# Side-chain requirements at a nanobody interface with a MarR family regulator

A protein surface that mixes acidic, basic and aromatic side chains poses a demanding chemical problem: a binder must cover the nonpolar patches without stripping water from charges that it cannot pair. The target here, a MarR family transcriptional regulator from Cytophagales, presented such a surface to a nanobody (VHH). Every effect on binding described below came from computation rather than experiment, as did every structure.

Target sequence: MTEREFDIIDELYFVTSFRQLADALNLPLEELSAGLQALARQGYIKCFYPDPDTEVEYNPVNFNQQCAQYYYLATKKGLMIHNSR

Starting nanobody sequence: EVQLVESGGGLVQPGGSLRLSCAASGFTLSSYLMSWVRQAPGKGLEWIGRIGASGPTHYNPSLKSLVTISRDNSKNTLYLQMNSLRAEDTATYYCARLDVGKIIDRRPTFDSFYWGQGTTVTVSS

The two are predicted to dock like this:
């Protein structure tokens, strides 16, 4: 887990929108999008759309186009690895 | 063994300020999401705010201008700075560590935390 991925998961104990993440981490949007894709690919986060209660499956084909509209939550697996560091 | 020990509570006048401390032992404070929570007499638990392992803080919007959470990793200690205290801020103040293994649903609840014993703050004119 990279330092960027660690910092992103640290914000995802609770369901959090893309904009809230960008504001909290003060990251360029492209870096945030890339980090979220890496975490989703590893099964460390879940995605939600159009509201924080409606889970959608990670789809690598359209993720870059959709990610700014999503809400995110760390999975239990992601949090366990985050806390083991 | 894991311990959280809050201190710094006491009697303070309205308009005053107070800094509470939470000394952690048995674990590395900076590896966990840590929270401050309070309970006024006869009332339910109220979330004050949290600090993540990376350092960013989040606050209850109704308290955001009055409180600041910080930590000193070299002392393994969490702090709550409170300003402009009012009688309604009279409560027992707890620090709490999120235990990921206790998360049952999509979000942490108060039962997902390991709690300190609390320190009592009384704001009295």
């Amino acid at each position: 887990m990279t330092e960027r991925e660690f910092d992103i998961i640290d914000e995802l104990y609770f369901v959090t929108s893309f904009r809230q993440l960008a504001d909290a981490l003060n990251l360029p949007l492209e870096e945030l999008s890339a980090g979220l894709q890496a975490l989703a690919r590893q099964g460390y986060i879940k995605c939600f759309y159009p509201d924080p209660d409606t889970e959608v499956e990670y789809n690598p084909v359209n993720f870059n186009q959709q990610c700014a509209q999503y809400y995110y939550l760390a999975t239990k697996k992601g949090l366990m690895i985050h806390n083991s560091r | 063994e894991v311990q959280l020990v809050e201190s710094g509570g006491g009697l303070v006048q309205p308009g005053g300020s107070l800094r509470l401390s939470c000394a952690a032992s048995g674990f590395t404070l900076s590896s966990y999401l840590m929270s401050w929570v309070r309970q006024a007499p006869g009332k339910g638990l109220e979330w004050i705010g949290r600090i993540g392992a990376s350092g960013p803080t989040h606050y209850n919007p109704s308290l955001k201008s009055l409180v600041t959470i910080s930590r000193d990793n070299s002392k393994n200690t969490l702090y709550l700075q409170m300003n402009s205290l009012r009688a309604e801020d009279t409560a027992t103040y707890y620090c709490a560590r999120l235990d990921v293994g206790k998360i049952i649903d999509r979000r942490p609840t108060f039962d997902s935390f390991y709690w300190g014993q609390g320190t009592t703050v009384t704001v009295s004119s």

Each variant carried a single mutation and was compared with the best design so far, from which it was made. Residues were numbered sequentially along each chain, not by an antibody scheme.

## The binder's CDR1 and CDR2 loops

The first variant changed binder Leu33 to Met in CDR1. The starting design could not be placed reliably on the target, so the leucine had no assignable contacts. The predicted effect was neutral, and the mutation was not kept. Exchanging one hydrophobic side chain for a more flexible one left the binding mode unresolved.

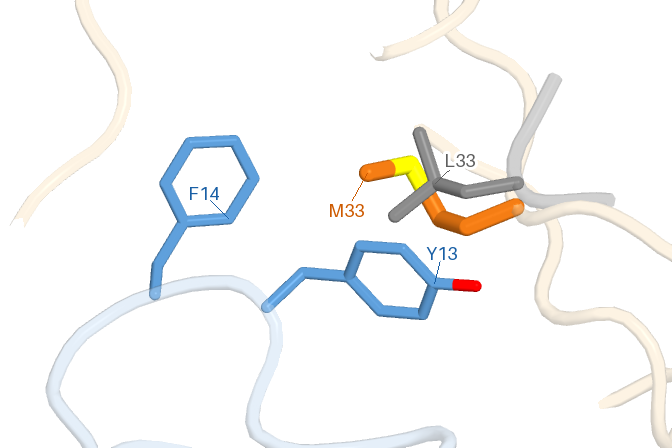
Leu33 to Met is shown with target Tyr13 and Phe14, with the old side chain in gray, the new one in orange and target residues in blue. The close-ups each come from a single predicted structure, whose polar contacts are dashed; the text follows the consensus of the predictions, so the two can differ.

In CDR2, Ser54 to Trp put a large aromatic ring in place of a small hydroxyl side chain whose partners were likewise unknown. This variant came out behind the starting design in the prediction. Its placement also remained uncertain, so no particular contact explained the result.

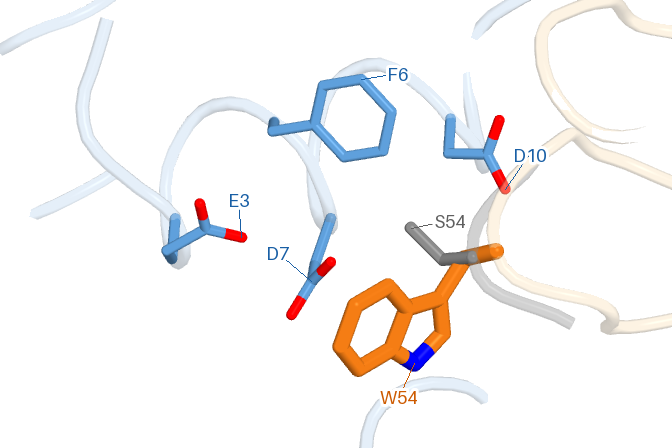
Ser54 to Trp is shown with target Glu3, Phe6, Asp7 and Asp10.

Arg50 to Lys kept the positive charge at another CDR2 position with no defined partner. The mutation was predicted to destabilize the complex. Lysine lacks the flat guanidinium group that lets arginine stack and hydrogen-bond widely, but without a dependable model this was only a possible cause.

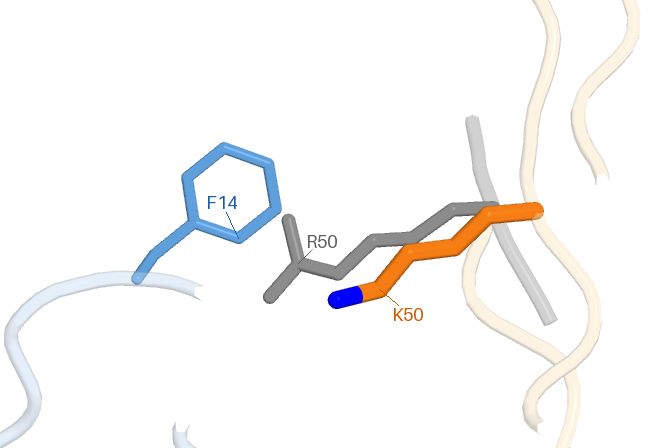
Arg50 to Lys is shown with target Phe14.

His58 to Arg lengthened a CDR2 side chain, again one without assignable contacts, and gave it a full positive charge. The predicted effect was negative. No trustworthy binding mode emerged to account for it, and the starting sequence remained the best design so far.

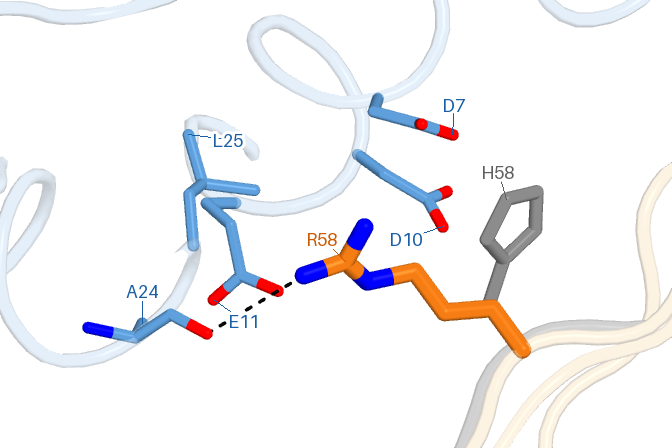
His58 to Arg is shown with target Asp7, Asp10, Glu11, Ala24 and Leu25, with the earlier binder superimposed on the variant's pose.

## The target surface around Lys46, Lys76 and Tyr13

Binder Arg106 to Asp reversed a charge in CDR3, where the arginine's contacts were undetermined. The mutation was predicted to stabilize the complex greatly and was carried forward. The nanobody now adopted a well-defined pose, in which Asp106 formed a salt bridge with target Lys46, rested against Lys46 and Thr75, and hydrogen-bonded to the backbone of Lys76. A short carboxylate probably suited this site because it could both pair with the lysine and accept a backbone hydrogen bond, whereas arginine would have brought like charges together.

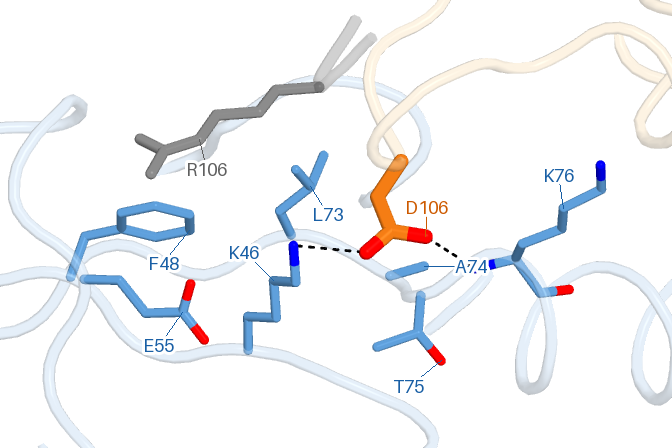
Arg106 to Asp is shown with target Lys46, Phe48, Glu55, Leu73, Ala74, Thr75 and Lys76.

In this pose, binder Leu33 lay against the ring of target Tyr13, and the next variant changed Leu33 to Lys. It came out far behind in the prediction, and the binding mode became uncertain again. A charged amine was probably costly to bury where leucine had offered a nonpolar surface. The earlier tolerance of methionine fitted this reading, although that comparison had involved poorly defined complexes.

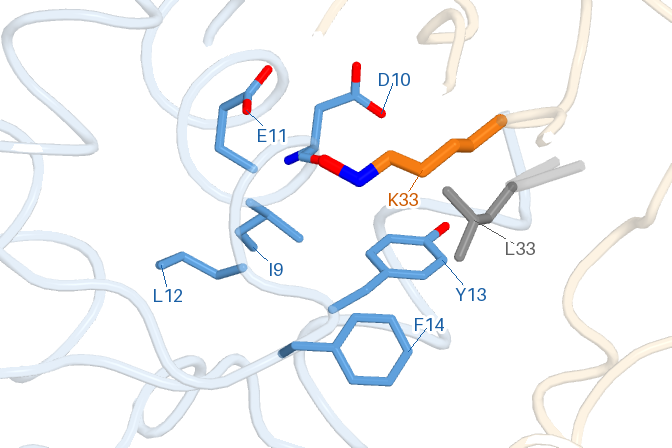
Leu33 to Lys is shown with the target segment from Ile9 to Phe14.

Ile103 to Trp enlarged a CDR3 residue that contacted the target through a backbone hydrogen bond to Lys76. The predicted effect was strongly negative, and the variant could not be positioned with confidence. The bulky indole may have been incompatible with the loop shape that presented this backbone to the target.

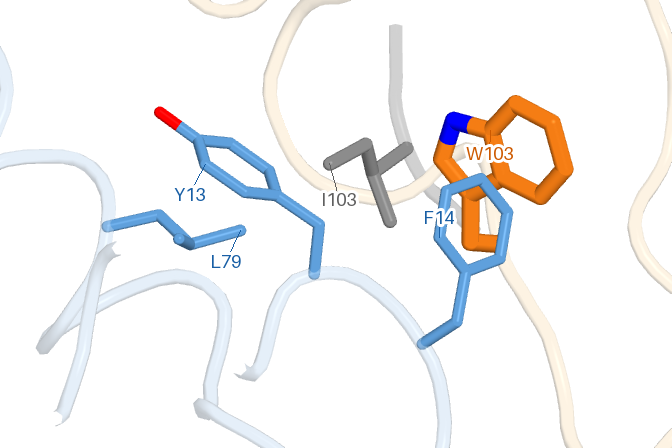
Ile103 to Trp is shown with target Tyr13, Phe14 and Leu79, with the variant superimposed on the earlier design's pose.

Ser31 to Thr added a methyl group to a CDR1 residue that only grazed target Asn83. The variant came out about level with the best design so far and was not retained. Threonine made the same marginal contact, suggesting that this position lay too near the rim for so small a change to matter.

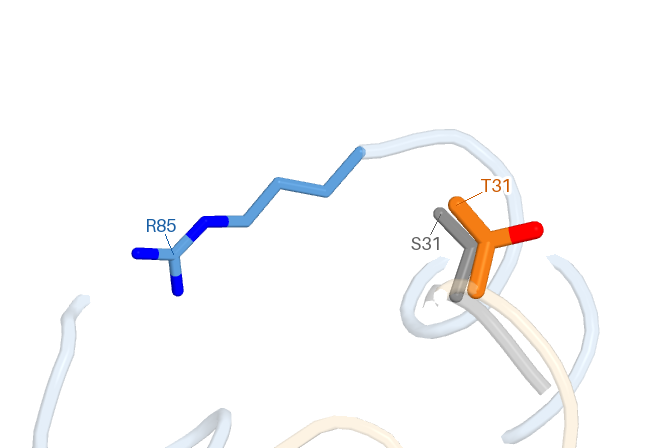
Ser31 to Thr is shown with target Arg85.

Binder Gly101, in CDR3, formed a backbone hydrogen bond to target Lys76. Changing Gly101 to Ala left predicted stability essentially unchanged, and glycine was kept. Alanine preserved the hydrogen bond, so the loop apparently accommodated a methyl group without gaining anything from it.

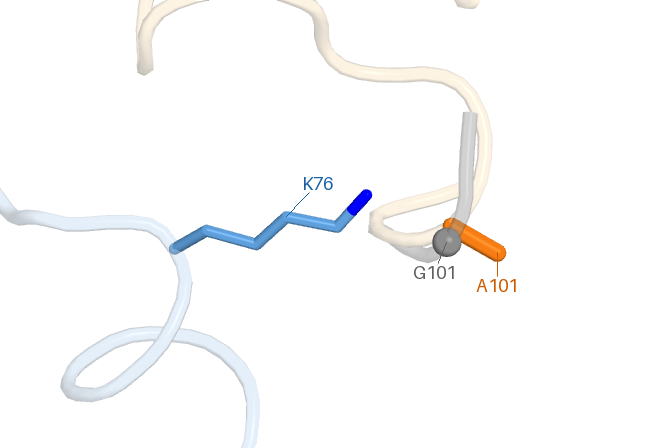
Gly101 to Ala is shown with target Lys76.

Pro108 to Met replaced a rigid CDR3 residue that sat against target Tyr13 and Phe14. This mutation was predicted to destabilize the complex severely. Methionine still touched both rings, but neighboring binder Arg107 lost its packing against target Phe48 and its hydrogen bond to the backbone of Pro52. Proline therefore seemed to serve partly as a brace, restricting the backbone so that the adjacent arginine reached its partners.

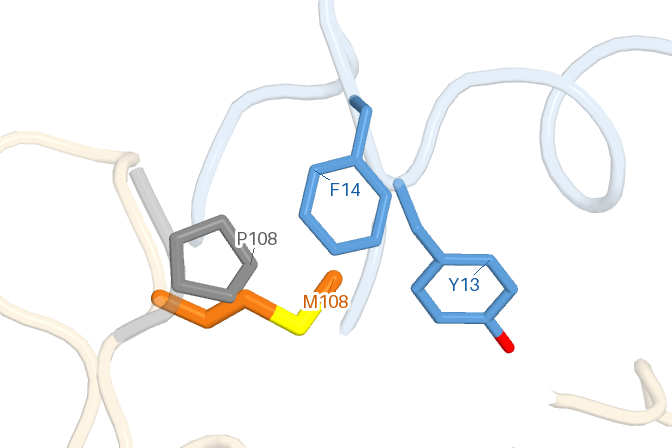
Pro108 to Met is shown with target Tyr13 and Phe14.

Ile103 to Gln introduced a polar, flexible side chain where the isoleucine backbone had bonded to target Lys76. In the prediction, the variant fell far behind. Glutamine retained that bond and packed against Lys76, as binder Val100 now did too, but the backbone hydrogen bond from binder Gly101 to Lys76 disappeared. Together with the tryptophan result, this suggested that a compact, branched hydrophobic residue helped to organize the loop, and that added contact could not substitute for it.

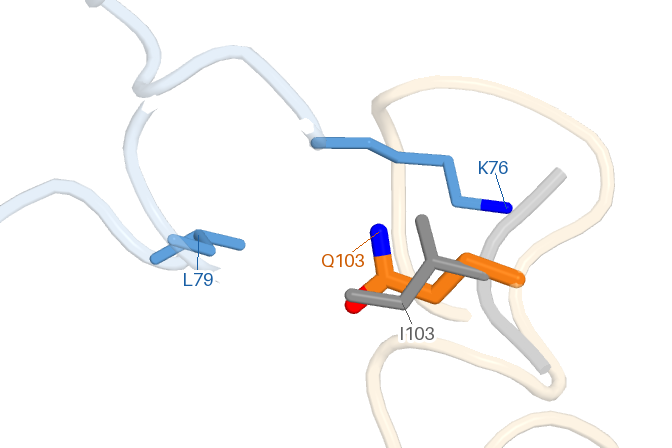
Ile103 to Gln is shown with target Lys76 and Leu79.

## The target's acidic helix and the surrounding contacts

Binder Pro56 to Arg altered a CDR2 residue that had only brushed target Glu11. The predicted effect was positive, and the variant, which also carried Asp106, became the best design so far. Arg56 lay along Glu11, formed a salt bridge with it and donated a hydrogen bond to the backbone of target Asp7. A long cationic side chain plausibly complemented this acidic helix well enough to outweigh the loss of hydrogen bonds from binder Ser54 to Asp7 and from binder Gly101 to Lys76.

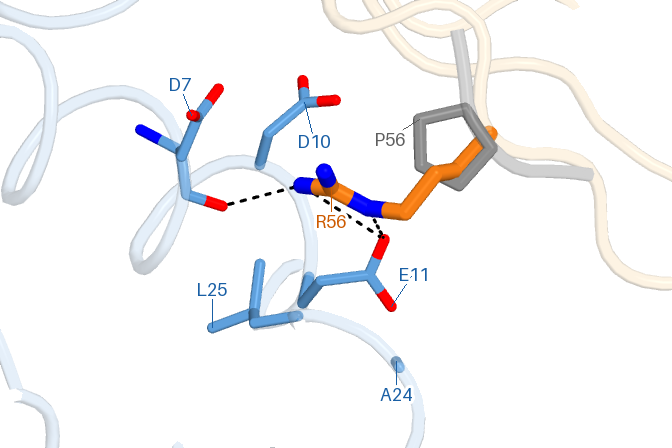
Pro56 to Arg is shown with target Asp7, Asp10, Glu11, Ala24 and Leu25.

Ile103 to Val trimmed one carbon from the CDR3 residue whose backbone still engaged target Lys76. The predicted effect was negligible, and isoleucine stayed. Valine kept the backbone bond and binder Gly101 regained its own, while binder Arg107 lost a salt bridge with target Asp53. Unlike tryptophan and glutamine, valine shares isoleucine's aliphatic, β-branched character, which was probably what the loop required.

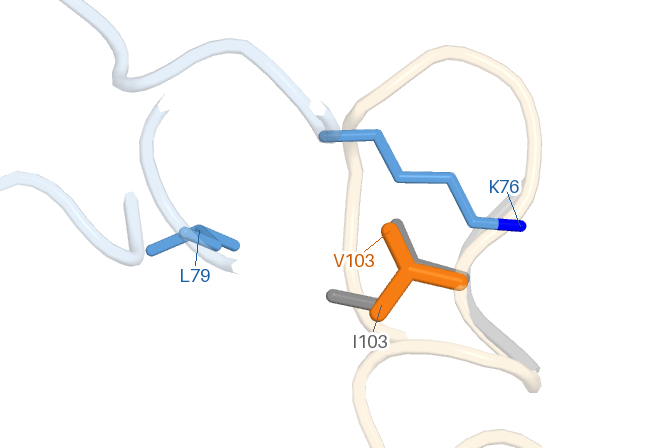
Ile103 to Val is shown with target Lys76 and Leu79.

His58 to Gly removed a CDR2 side chain that hydrogen-bonded to target Glu11. The variant came out behind in the prediction. Glycine made no persistent contact, and packing was lost between binder Arg50 and target Phe14 and between binder Arg56 and Glu11. A new salt bridge from Arg50 to Glu11 and contact between binder Leu33 and Phe14 did not compensate. Histidine may have both engaged Glu11 and supported the nearby arginines. Because arginine at position 58 had also been unfavorable, albeit in an uncertain pose, the ring's shape seemed more useful than positive charge.

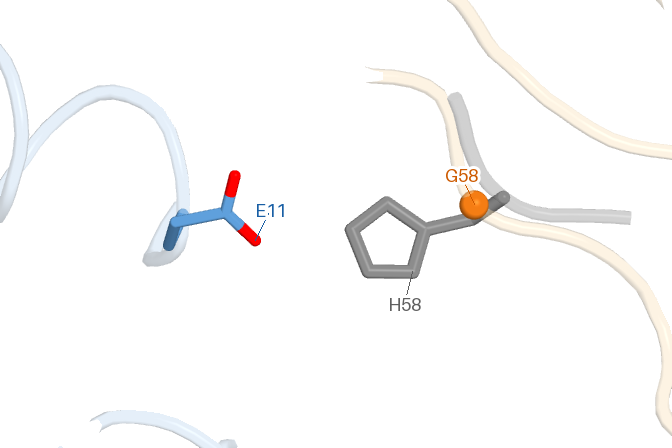
His58 to Gly is shown with target Glu11.

Leu33 to Val shortened the CDR1 side chain that rested on target Tyr13. The mutation was predicted to destabilize the complex. Valine still touched Tyr13, and the bond from binder Gly101 to target Lys76 returned, so the contacts alone did not explain the loss. One possibility, consistent with the methionine and lysine variants, was that this position needed both nonpolar character and enough reach to cover the ring.

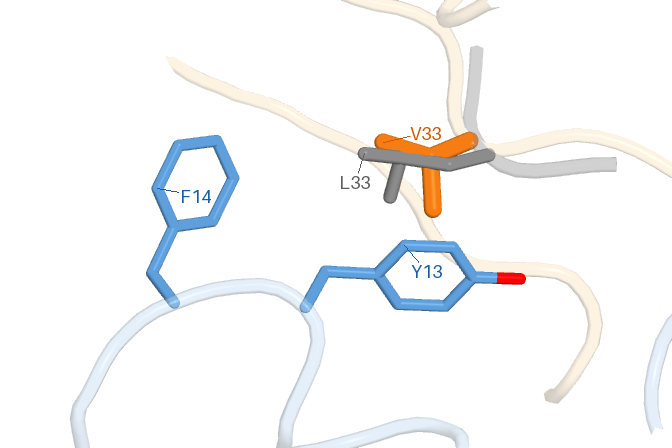
Leu33 to Val is shown with target Tyr13 and Phe14.

Binder Ala53, in CDR2, touched target Phe6 and formed a backbone hydrogen bond to Asp10. With Ala53 to Leu, the design came out ahead in the prediction, and the mutation was retained alongside Arg56 and Asp106. Leucine preserved the alanine's interactions and extended to target His82 and Asn83. Binder Arg56 also gained a salt bridge with Asp10, and binder Gly101 recovered its bond to Lys76. The larger hydrophobic side chain probably filled space between the target's N-terminal and C-terminal helices, although the accompanying polar contacts may have contributed.

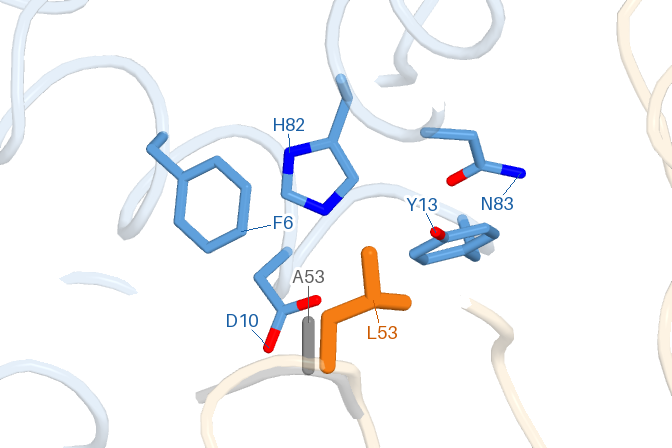
Ala53 to Leu is shown with target Phe6, Asp10, Tyr13, His82 and Asn83.

Asp106 to Lys reversed the charge of the CDR3 residue that paired with target Lys46, touched Thr75 and bonded to the Lys76 backbone. Its predicted effect was negative, and aspartate was kept. Lysine gave up all these interactions for a salt bridge with target Glu55, while binder Ser54 gained packing against Asp10. As both arginine and lysine ranked below aspartate, the site appeared to favor an anion held against Lys46 and the nearby backbone over an alternative ion pair.

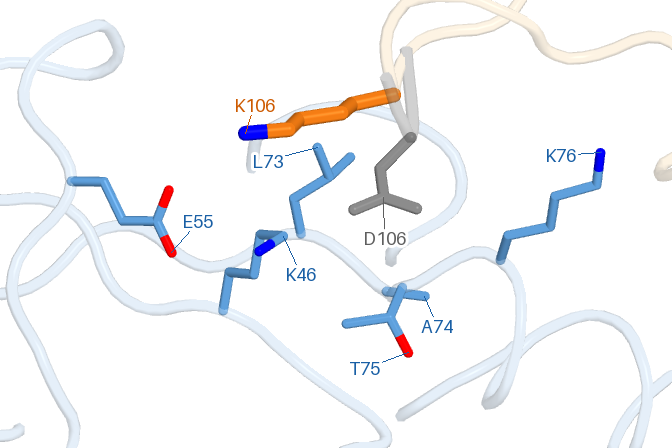
Asp106 to Lys is shown with target Lys46, Glu55, Leu73, Ala74, Thr75 and Lys76.

## The interface as a whole

The best design overall combined Ala53 to Leu, Pro56 to Arg and Arg106 to Asp. It came out far ahead of the starting design in the prediction, with a confidently modelled interface.

Final nanobody sequence: EVQLVESGGGLVQPGGSLRLSCAASGFTLSSYLMSWVRQAPGKGLEWIGRIGLSGRTHYNPSLKSLVTISRDNSKNTLYLQMNSLRAEDTATYYCARLDVGKIIDDRPTFDSFYWGQGTTVTVSS

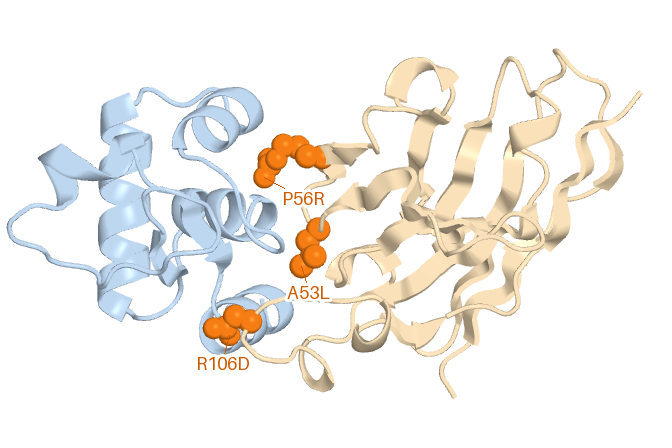
The final complex is shown with the target in pale blue, the binder in pale orange and the side chains that differ from the start as orange spheres.

In CDR3, the predictions favored a short acidic residue at binder position 106, facing target Lys46 and the Lys76 backbone. They also favored a loop with its shape preserved: isoleucine or valine at 103, glycine or alanine at 101, and proline at 108 against target Tyr13 and Phe14, with binder Arg107 reaching Phe48, Pro52 and Asp53. Along the acidic helix, the preferred binder residues were a long cation at 56 and histidine at 58, with Ser54 hydrogen-bonding to target Asp10. Leucine-sized hydrophobic side chains suited position 53, between target Phe6, His82 and Asn83, and position 33, on Tyr13. Binder Arg50, Leu98 and Val100 completed the packing against target Phe14, Tyr13 and Leu79, respectively, although Leu98 and Val100 were never varied.

The predictions disfavored positive charge at binder position 106, a charged or shortened side chain at 33, a bulky or polar one at 103, and the replacements tested for Pro108 and His58. With less structural support, they also weighed against lysine at 50 and tryptophan at 54.